Binder variants against an MmcQ-like protein

Our target is an MmcQ-like protein from Alphaproteobacteria.

Target sequence: MDRDAVKTICEVLPGAEVSDPFGGGHDVWKVGGKIFAIVGAMDQGVSVKTADVDFAAMMIEAGDAIKAPYLHRSWVLLPWSAPDALIRDRIEISYDIIRGGLTKKARAALPPRG

Starting minibinder sequence: QDSAENNLDLLKMILKFADNMTVKDLADSIDHVEDQVKDDEEATPEDLRKIKKALRKAKKILKKKRAQ

Folding the sequences together gives this model.
């Protein structure tokens, strides 16, 4: 998996948009203005939101993920060496967590989840 | 404790690049930090004071950008 594959996954998620707020090399993916995935400038993998701190800790202990820099402890960084199916699934789960946390009005303004 | 350090490190990054960010990116980045602070159940009052000070600084820059 790489940055371009993450872009392919994210582009088809309803209302997803990307920007680079930190001067180069970042892909910051948002839905409704809220971040759901980040590919950092070091290009080590993709950071995503998980269900909670305990779930993120479990993934790290299992060796599936590492601590996401700068982000709350409920986020993990999935290195490019992680299984492609895991990375794809976790991006989509993160998107759904973040979309679900939007206000009802903000969520209604987005294309349907499908 | 790691949560407060992550929030402060993110705020340092935001402040470093704030002048070159779009209004939308700066606003969204500040919103993200505020969400992380809200989720941080272990922050000490000292950590919150430092974080709130840095947030006020970032919000001041955002206000300037919006006034252009």
């Amino acid at each position: 998996m790489d940055r371009d594959a993450v872009k392919t996954i994210c582009e088809v998620l309803p209302g997803a948009e990307v920007s680079d707020p930190f001067g180069g090399g970042h892909d910051v993916w948002k839905v409704g203005g809220k971040i759901f995935a980040i590919v950092g400038a070091m290009d080590q993998g993709v950071s995503v939101k998980t269900a909670d701190v305990d779930f993120a800790a479990m993934m790290i202990e299992a060796g599936d993920a590492i601590k996401a820099p700068y982000l709350h402890r409920s986020w993990v960084l999935l290195p490019w060496s992680a299984p492609d199916a895991l990375i794809r699934d976790r991006i989509e789960i993160s998107y759904d967590i973040i979309r679900g946390g939007l206000t009802k009005k903000a969520r209604a303004a987005l294309p349907p989840r499908g | 404790q790691d949560s407060a350090e992550n929030n402060l490190d993110l705020l340092k990054m935001i402040l470093k690049f704030a002048d070159n960010m779009t209004v939308k990116d700066l606003a969204d980045s500040i919103d993200h930090v505020e969400d992380q602070v809200k989720d941080d159940e272990e922050a000490t009052p000292e950590d919150l004071r430092k974080i709130k000070k840095a947030l006020r600084k970032a919000k001041k820059i955002l206000k300037k950008k919006r006034a252009q």

Every structure and outcome here comes from computational prediction, and none has been measured in an experiment.

1. Should F17→M be adopted in the binder's first helix, the target is predicted to be held more weakly. In the starting design, F17 lies against F22 and G23 in a target loop. Methionine still reaches F22 but lets go of G23. A flat aromatic ring probably covers this patch better than a thin, flexible chain. The starting design remains the current lead.

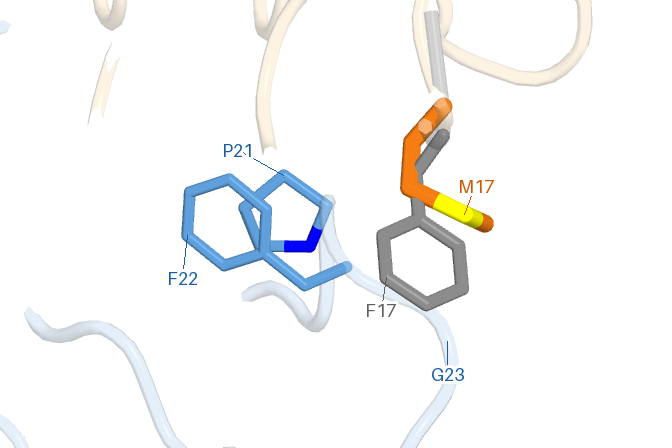
F17→M beside target P21, F22 and G23, with the old side chain in gray, the new one in orange and target residues in blue. The close-ups each come from a single predicted structure, whose polar contacts are dashed; only those that persist from model to model count as bonds in the text.

2. L10→A and Q36→R, one in each of the binder's first two helices, are expected to lower affinity sharply. In the current lead, L10 rests on target Y70, while Q36 lies along target L71 and H72 and hydrogen-bonds to the backbone of Y70 and H72. The variant cannot be placed reliably on the target. Alanine removes hydrophobic bulk and arginine may fit that backbone poorly, but we cannot separate their effects. Neither is kept.

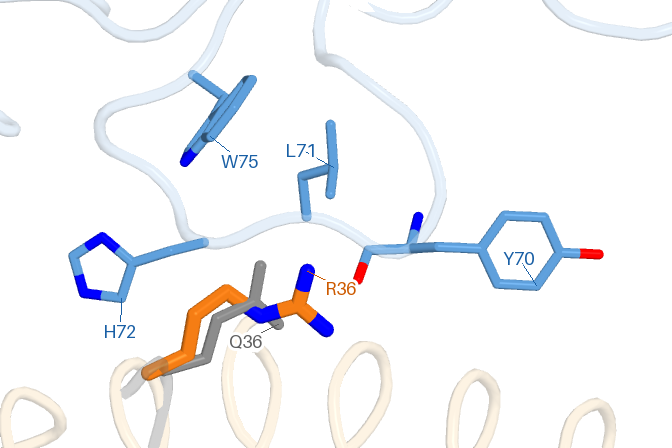
Q36→R near target Y70, L71, H72 and W75, overlaid on the earlier design's pose.

3. D9→G in the first helix and D35→L in the second may render the binder far less potent than the current lead, according to the prediction. Binder D9 normally leans on target Y70, and D35 forms a salt bridge with target K34. The variant's binding position is uncertain, so we can only reason from chemistry: glycine tends to loosen a helix, and leucine has no charge to offer lysine. We set both aside.

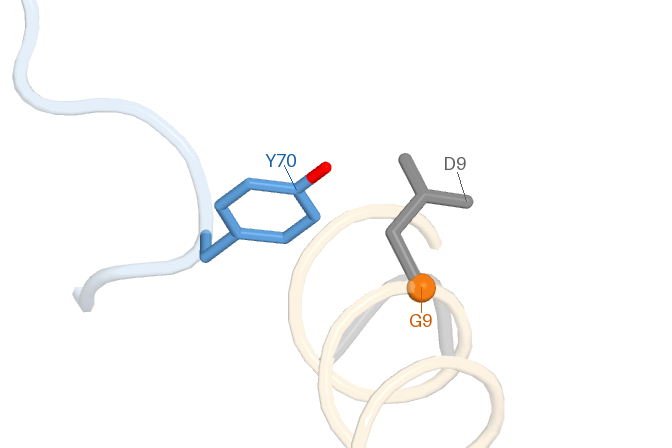
D9→G beside target Y70, overlaid on the earlier design's pose.

4. F17→Y with D39→E, against the current lead: the predicted advantage goes to the variant. The tyrosine keeps a ring against target F22, though it does not contact G23 here. At the end of the binder's second helix, E39 preserves the aspartate's contact and backbone hydrogen bond with target H72, and adds a salt bridge to target K49. Glutamate's extra reach is a plausible explanation, but either change could contribute. We carry both forward.

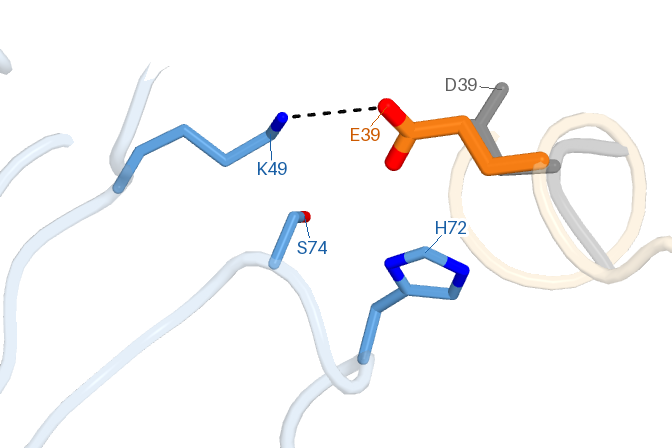
D39→E with target K49, H72 and S74.

5. Should D40→L be adopted in the loop after the binder's second helix, the target is expected to be held far more weakly. D40 only grazes target H72, and leucine finds no consistent partner. The losses appear on either side: binder E39 gives up its salt bridge to target K49, and binder E42 its bridge to target R73. The aspartate may therefore help arrange the loop for its neighbours. We keep D40.

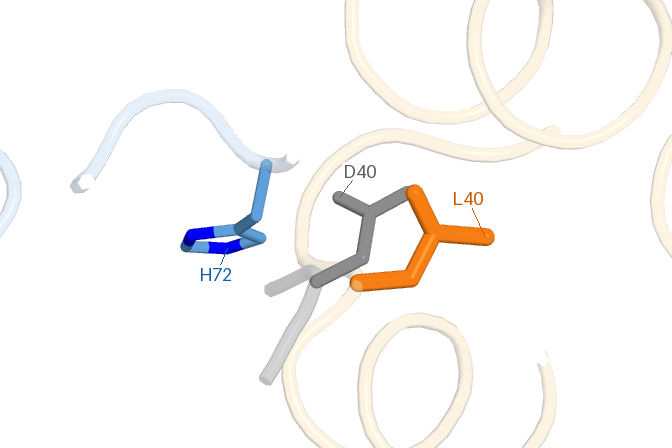
D40→L beside target H72.

6. H32→M, in the binder's second helix, is expected to raise affinity for the target. The histidine sits against target I35, L71 and W75, a hydrophobic group. Methionine keeps I35 and W75, and its flexible, nonpolar chain probably suits them better than a polar ring does. Elsewhere, binder S3 now meets target H72 and hydrogen-bonds to the backbone of R73, and binder Y17 reaches target G23. This variant becomes the current lead.

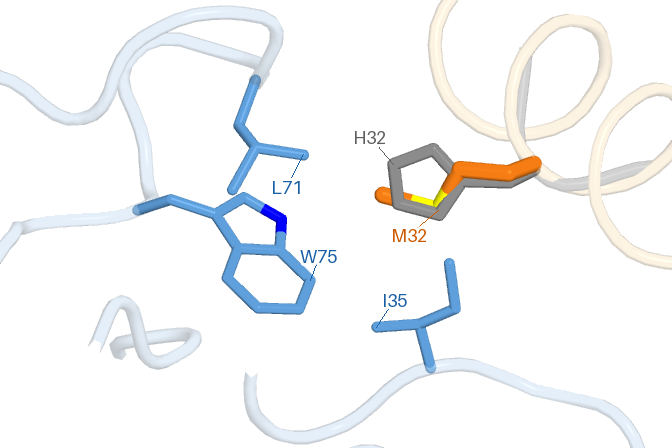
H32→M among target I35, L71 and W75.

7. D25→P, early in the second helix, is predicted to make the binder far less potent at binding. In the current lead, D25 hydrogen-bonds to target S19, rests against P21 and forms a salt bridge with K30. With proline, no dependable arrangement of the complex emerges. Proline cannot supply those polar interactions and also constrains the backbone, and either could matter. D25 stays.

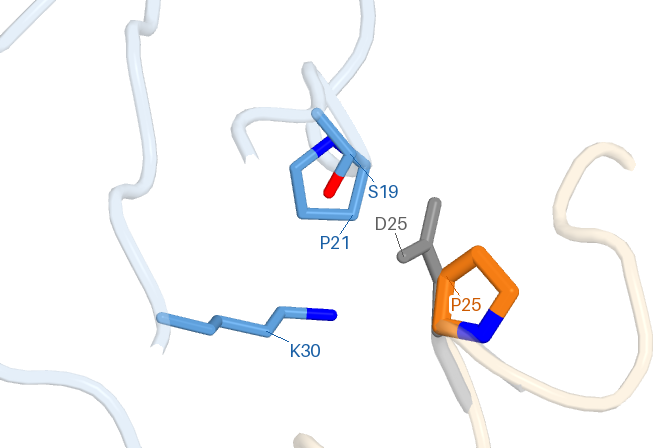
D25→P near target S19, P21 and K30, overlaid on the earlier design's pose.

8. I14→T in the first helix, against the current lead: a large predicted advantage to the lead. Isoleucine presses on target F22, whereas the smaller, more polar threonine only brushes it. Binder S3 also loses target H72 and R73, and binder Y17 loses target G23. Such scattered losses suggest that I14 helps position the whole helix, and we retain it.

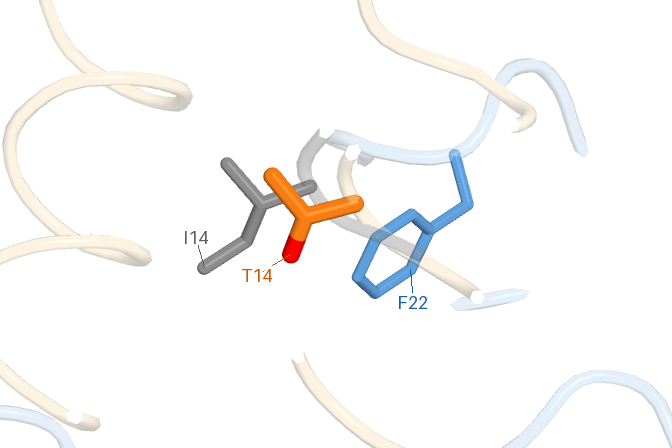
I14→T beside target F22.

9. Should D28→Y and E39→T be adopted in the second helix, the modelled hold on the target becomes much weaker. Binder D28 fits against target K30 and G33 and pairs with the lysine's charge. Binder E39 engages target K49 and H72, and in the current lead also hydrogen-bonds to S74. The variant has no trustworthy placement. Both changes remove an acid facing a lysine, a likely cost that we cannot divide between them. The lead is unchanged.

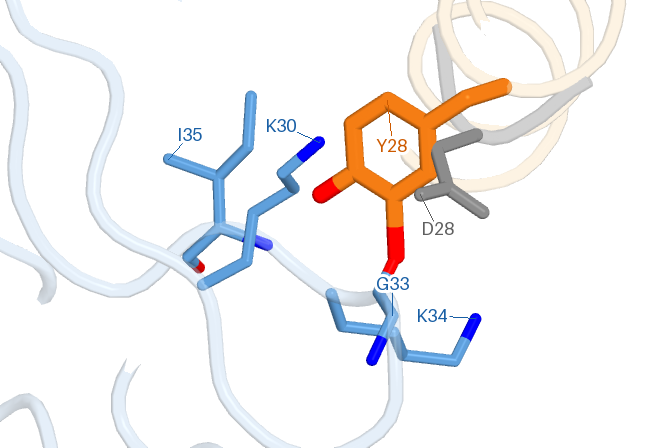
D28→Y with target K30, G33, K34 and I35.

10. M21→L, in the loop between the binder's first two helices, is expected to lower affinity greatly. Yet leucine touches target P21 and F22, just as methionine does. Elsewhere, binder N6 gains a hydrogen bond to target K67, and binder S3 slips off target H72. These contacts do not explain so large a drop, though a branched side chain may fit the spot less comfortably. We keep methionine.

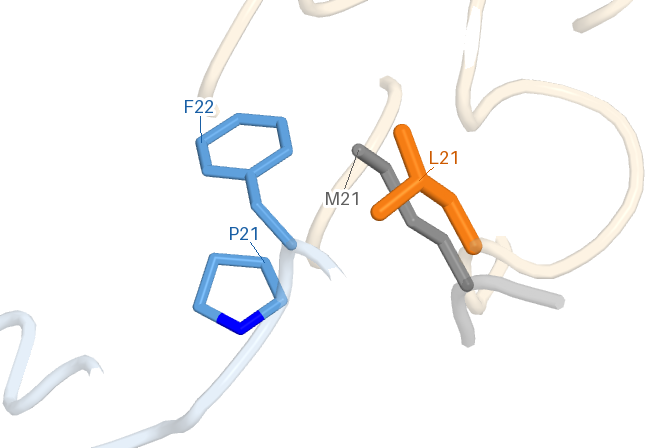
M21→L beside target P21 and F22.

11. D25→M with E42→Y may, by the prediction, leave the binder far less potent than the current lead. Methionine cannot reproduce the polar bonds that D25 makes from the second helix to target S19 and K30. In the following loop, tyrosine cannot replace the salt bridge from E42 to target R73. Lost charge pairing is a reasonable inference, although the variant's own contacts remain unresolved. Neither change goes forward.

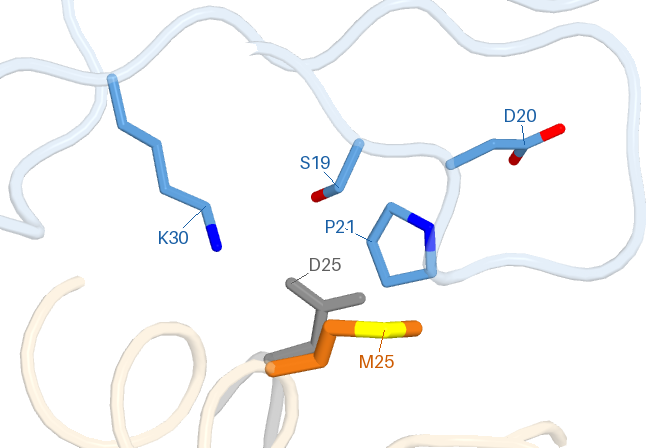
D25→M near target S19, D20, P21 and K30, overlaid on the earlier design's pose.

12. D28→N with D35→P, against the current lead: predicted binding strongly favors the lead. These second-helix aspartates form salt bridges with target K30 and K34, respectively. Asparagine keeps roughly the same shape without the charge, while proline removes the charge and can kink the helix. The variant settles into no convincing position, and we cannot say which change matters more. Both aspartates stay.

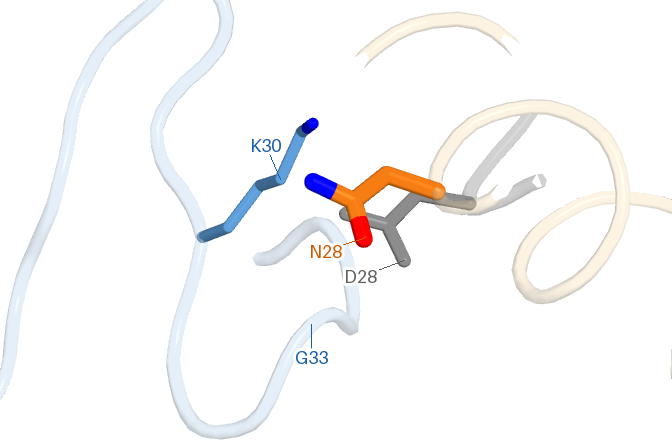
D28→N near target K30 and G33, overlaid on the earlier design's pose.

13. Should I14→V and D28→P be adopted, the target is predicted to be held much more loosely. Valine shortens the first-helix side chain that meets target F22. Proline removes the acid facing target K30 and G33, and it lacks the backbone hydrogen that a helix needs for its regular bonding. Distortion of the second helix is plausible, but there is no reliable complex in which to check. We discard the pair.

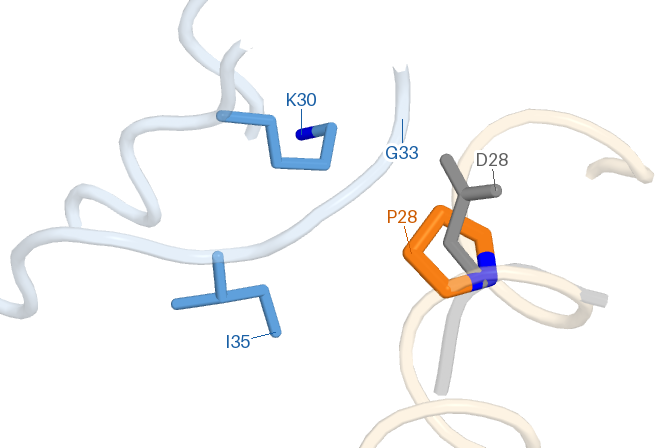
D28→P with target K30, G33 and I35.

14. L10→R, in the binder's first helix, is expected to reduce affinity steeply. Arginine still lies against target Y70, as leucine does, while binder Y17 loses contact with target G23. The target surface around this position is largely hydrophobic, so the likely problem is a charge placed among nonpolar side chains. Touching the same partner need not mean suiting it equally well. L10 stays.

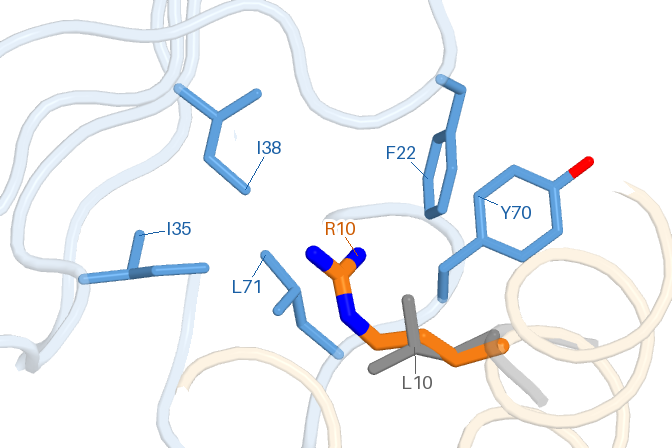
L10→R among target F22, I35, I38, Y70 and L71.

15. M21→W with D31→W is computed to make the binder far less potent at binding. From its loop, M21 nestles against target P21 and F22, while D31 in the second helix only skims target K34. Where the variant would sit is unclear. The bulky tryptophan rings may crowd the interface, though neither is tested alone. The current lead stands.

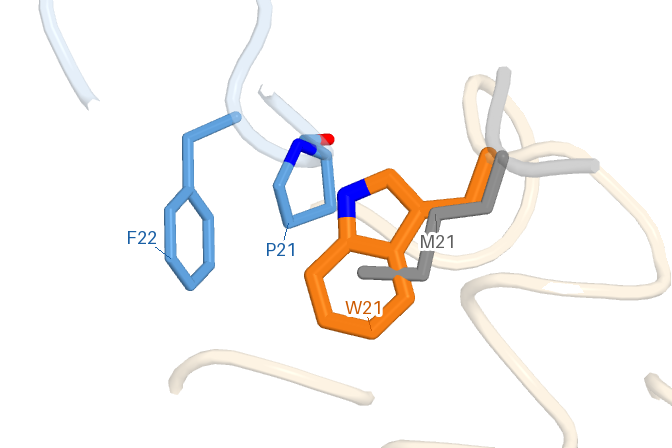
M21→W beside target P21 and F22.

16. Q36→T in the second helix, against the current lead: the lead has a wide advantage in predicted binding. Glutamine reaches the backbone of target Y70 and H72 with its amide and lies along L71 and H72. The threonine variant yields no well-defined complex. Threonine is polar too, but probably too short to make those bonds. A need for both length and an amide would also fit the arginine in variant 2. We keep Q36.

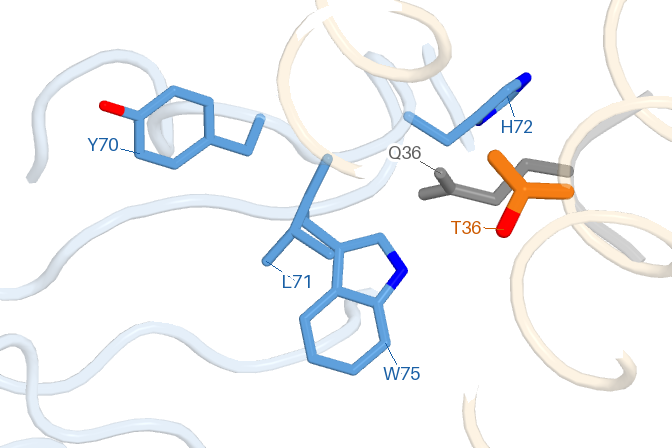
Q36→T with target Y70, L71, H72 and W75.

17. Should D2→T and S29→L be adopted, the target is predicted to be held more tightly. Near the binder's N-terminus, D2 forms a salt bridge with target K67 and leans on R73, whereas threonine keeps only a faint touch on R73. In the second helix, S29 scarcely reaches target F22, but leucine settles against both P21 and F22. Binder I14, meanwhile, loses its contact with target F22. The new hydrophobic packing may outweigh these losses, although neither change is isolated. Both enter the current lead.

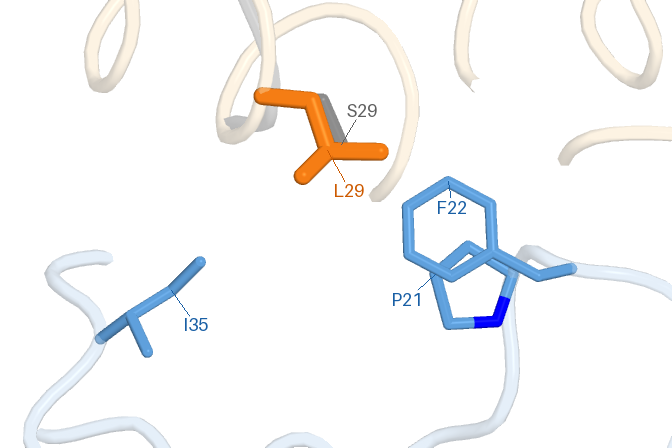
S29→L with target P21, F22 and I35.

18. D9→V and D28→N in the binder are expected to lower affinity for the target. In the first helix, valine maintains the contact with target Y70. In the second, asparagine stays against target K30 and G33 but forms no salt bridge. Binder D25 also loses its bridge to K30, and binder Y17 loses target G23. In return, binder M32 gains target L71, and binder K24 no longer sits near the like charge of target K30. Weaker charge pairing at K30 may tip the balance, though valine could contribute. We keep neither change.

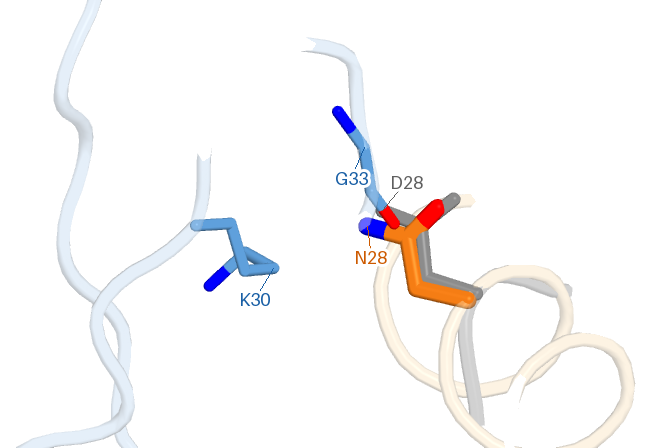
D28→N beside target K30 and G33.

The best design overall is variant 17, which carries D2→T, F17→Y, S29→L, H32→M and D39→E. It is predicted to bind far better than the starting design, and its interface is modelled with confidence.

Final sequence: QTSAENNLDLLKMILKYADNMTVKDLADLIDMVEDQVKEDEEATPEDLRKIKKALRKAKKILKKKRAQ

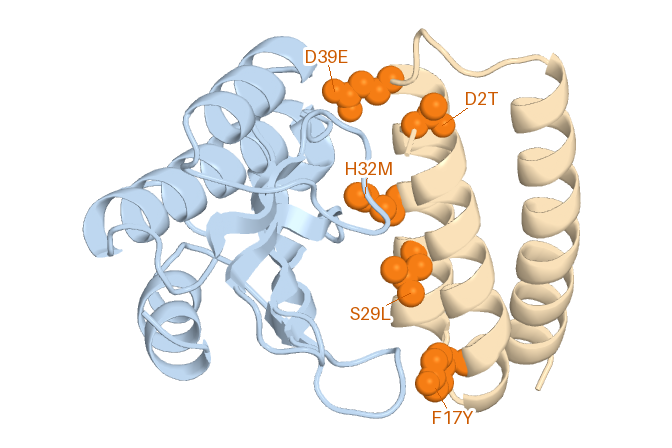
The whole final complex, with the target in pale blue, the binder in pale orange and the side chains that differ from the start as orange spheres.

So what does this target want from a binder? The predictions favor hydrophobic cover for its nonpolar surface. Around target P21 and F22, that means an aromatic ring at binder position 17, methionine at 21 and, on the evidence of a paired change, leucine at 29. Isoleucine at 14 may support this arrangement. Binder L10 suits target Y70, and binder M32 suits target I35 and W75.

Around that surface, the predictions favor polar side chains with suitable reach and charge. Binder Q36 bonds to the backbone of the target loop from Y70 to H72. Acids face the target's basic residues: binder D25 and D28 meet target K30, binder D35 meets K34, binder E39 meets K49, and binder E42 meets R73. Much of the evidence for these acids comes from paired changes, so their individual weights are uncertain. Binder D40 appears worth keeping even though it hardly contacts the target.

The predictions argue against removing those acids, shortening Q36, or putting a charge at binder position 10 or a small polar residue at 14. Variants with proline or glycine in the helices, or with added tryptophans, also fare poorly. Even a conservative change calls for care, as leucine at binder position 21 shows.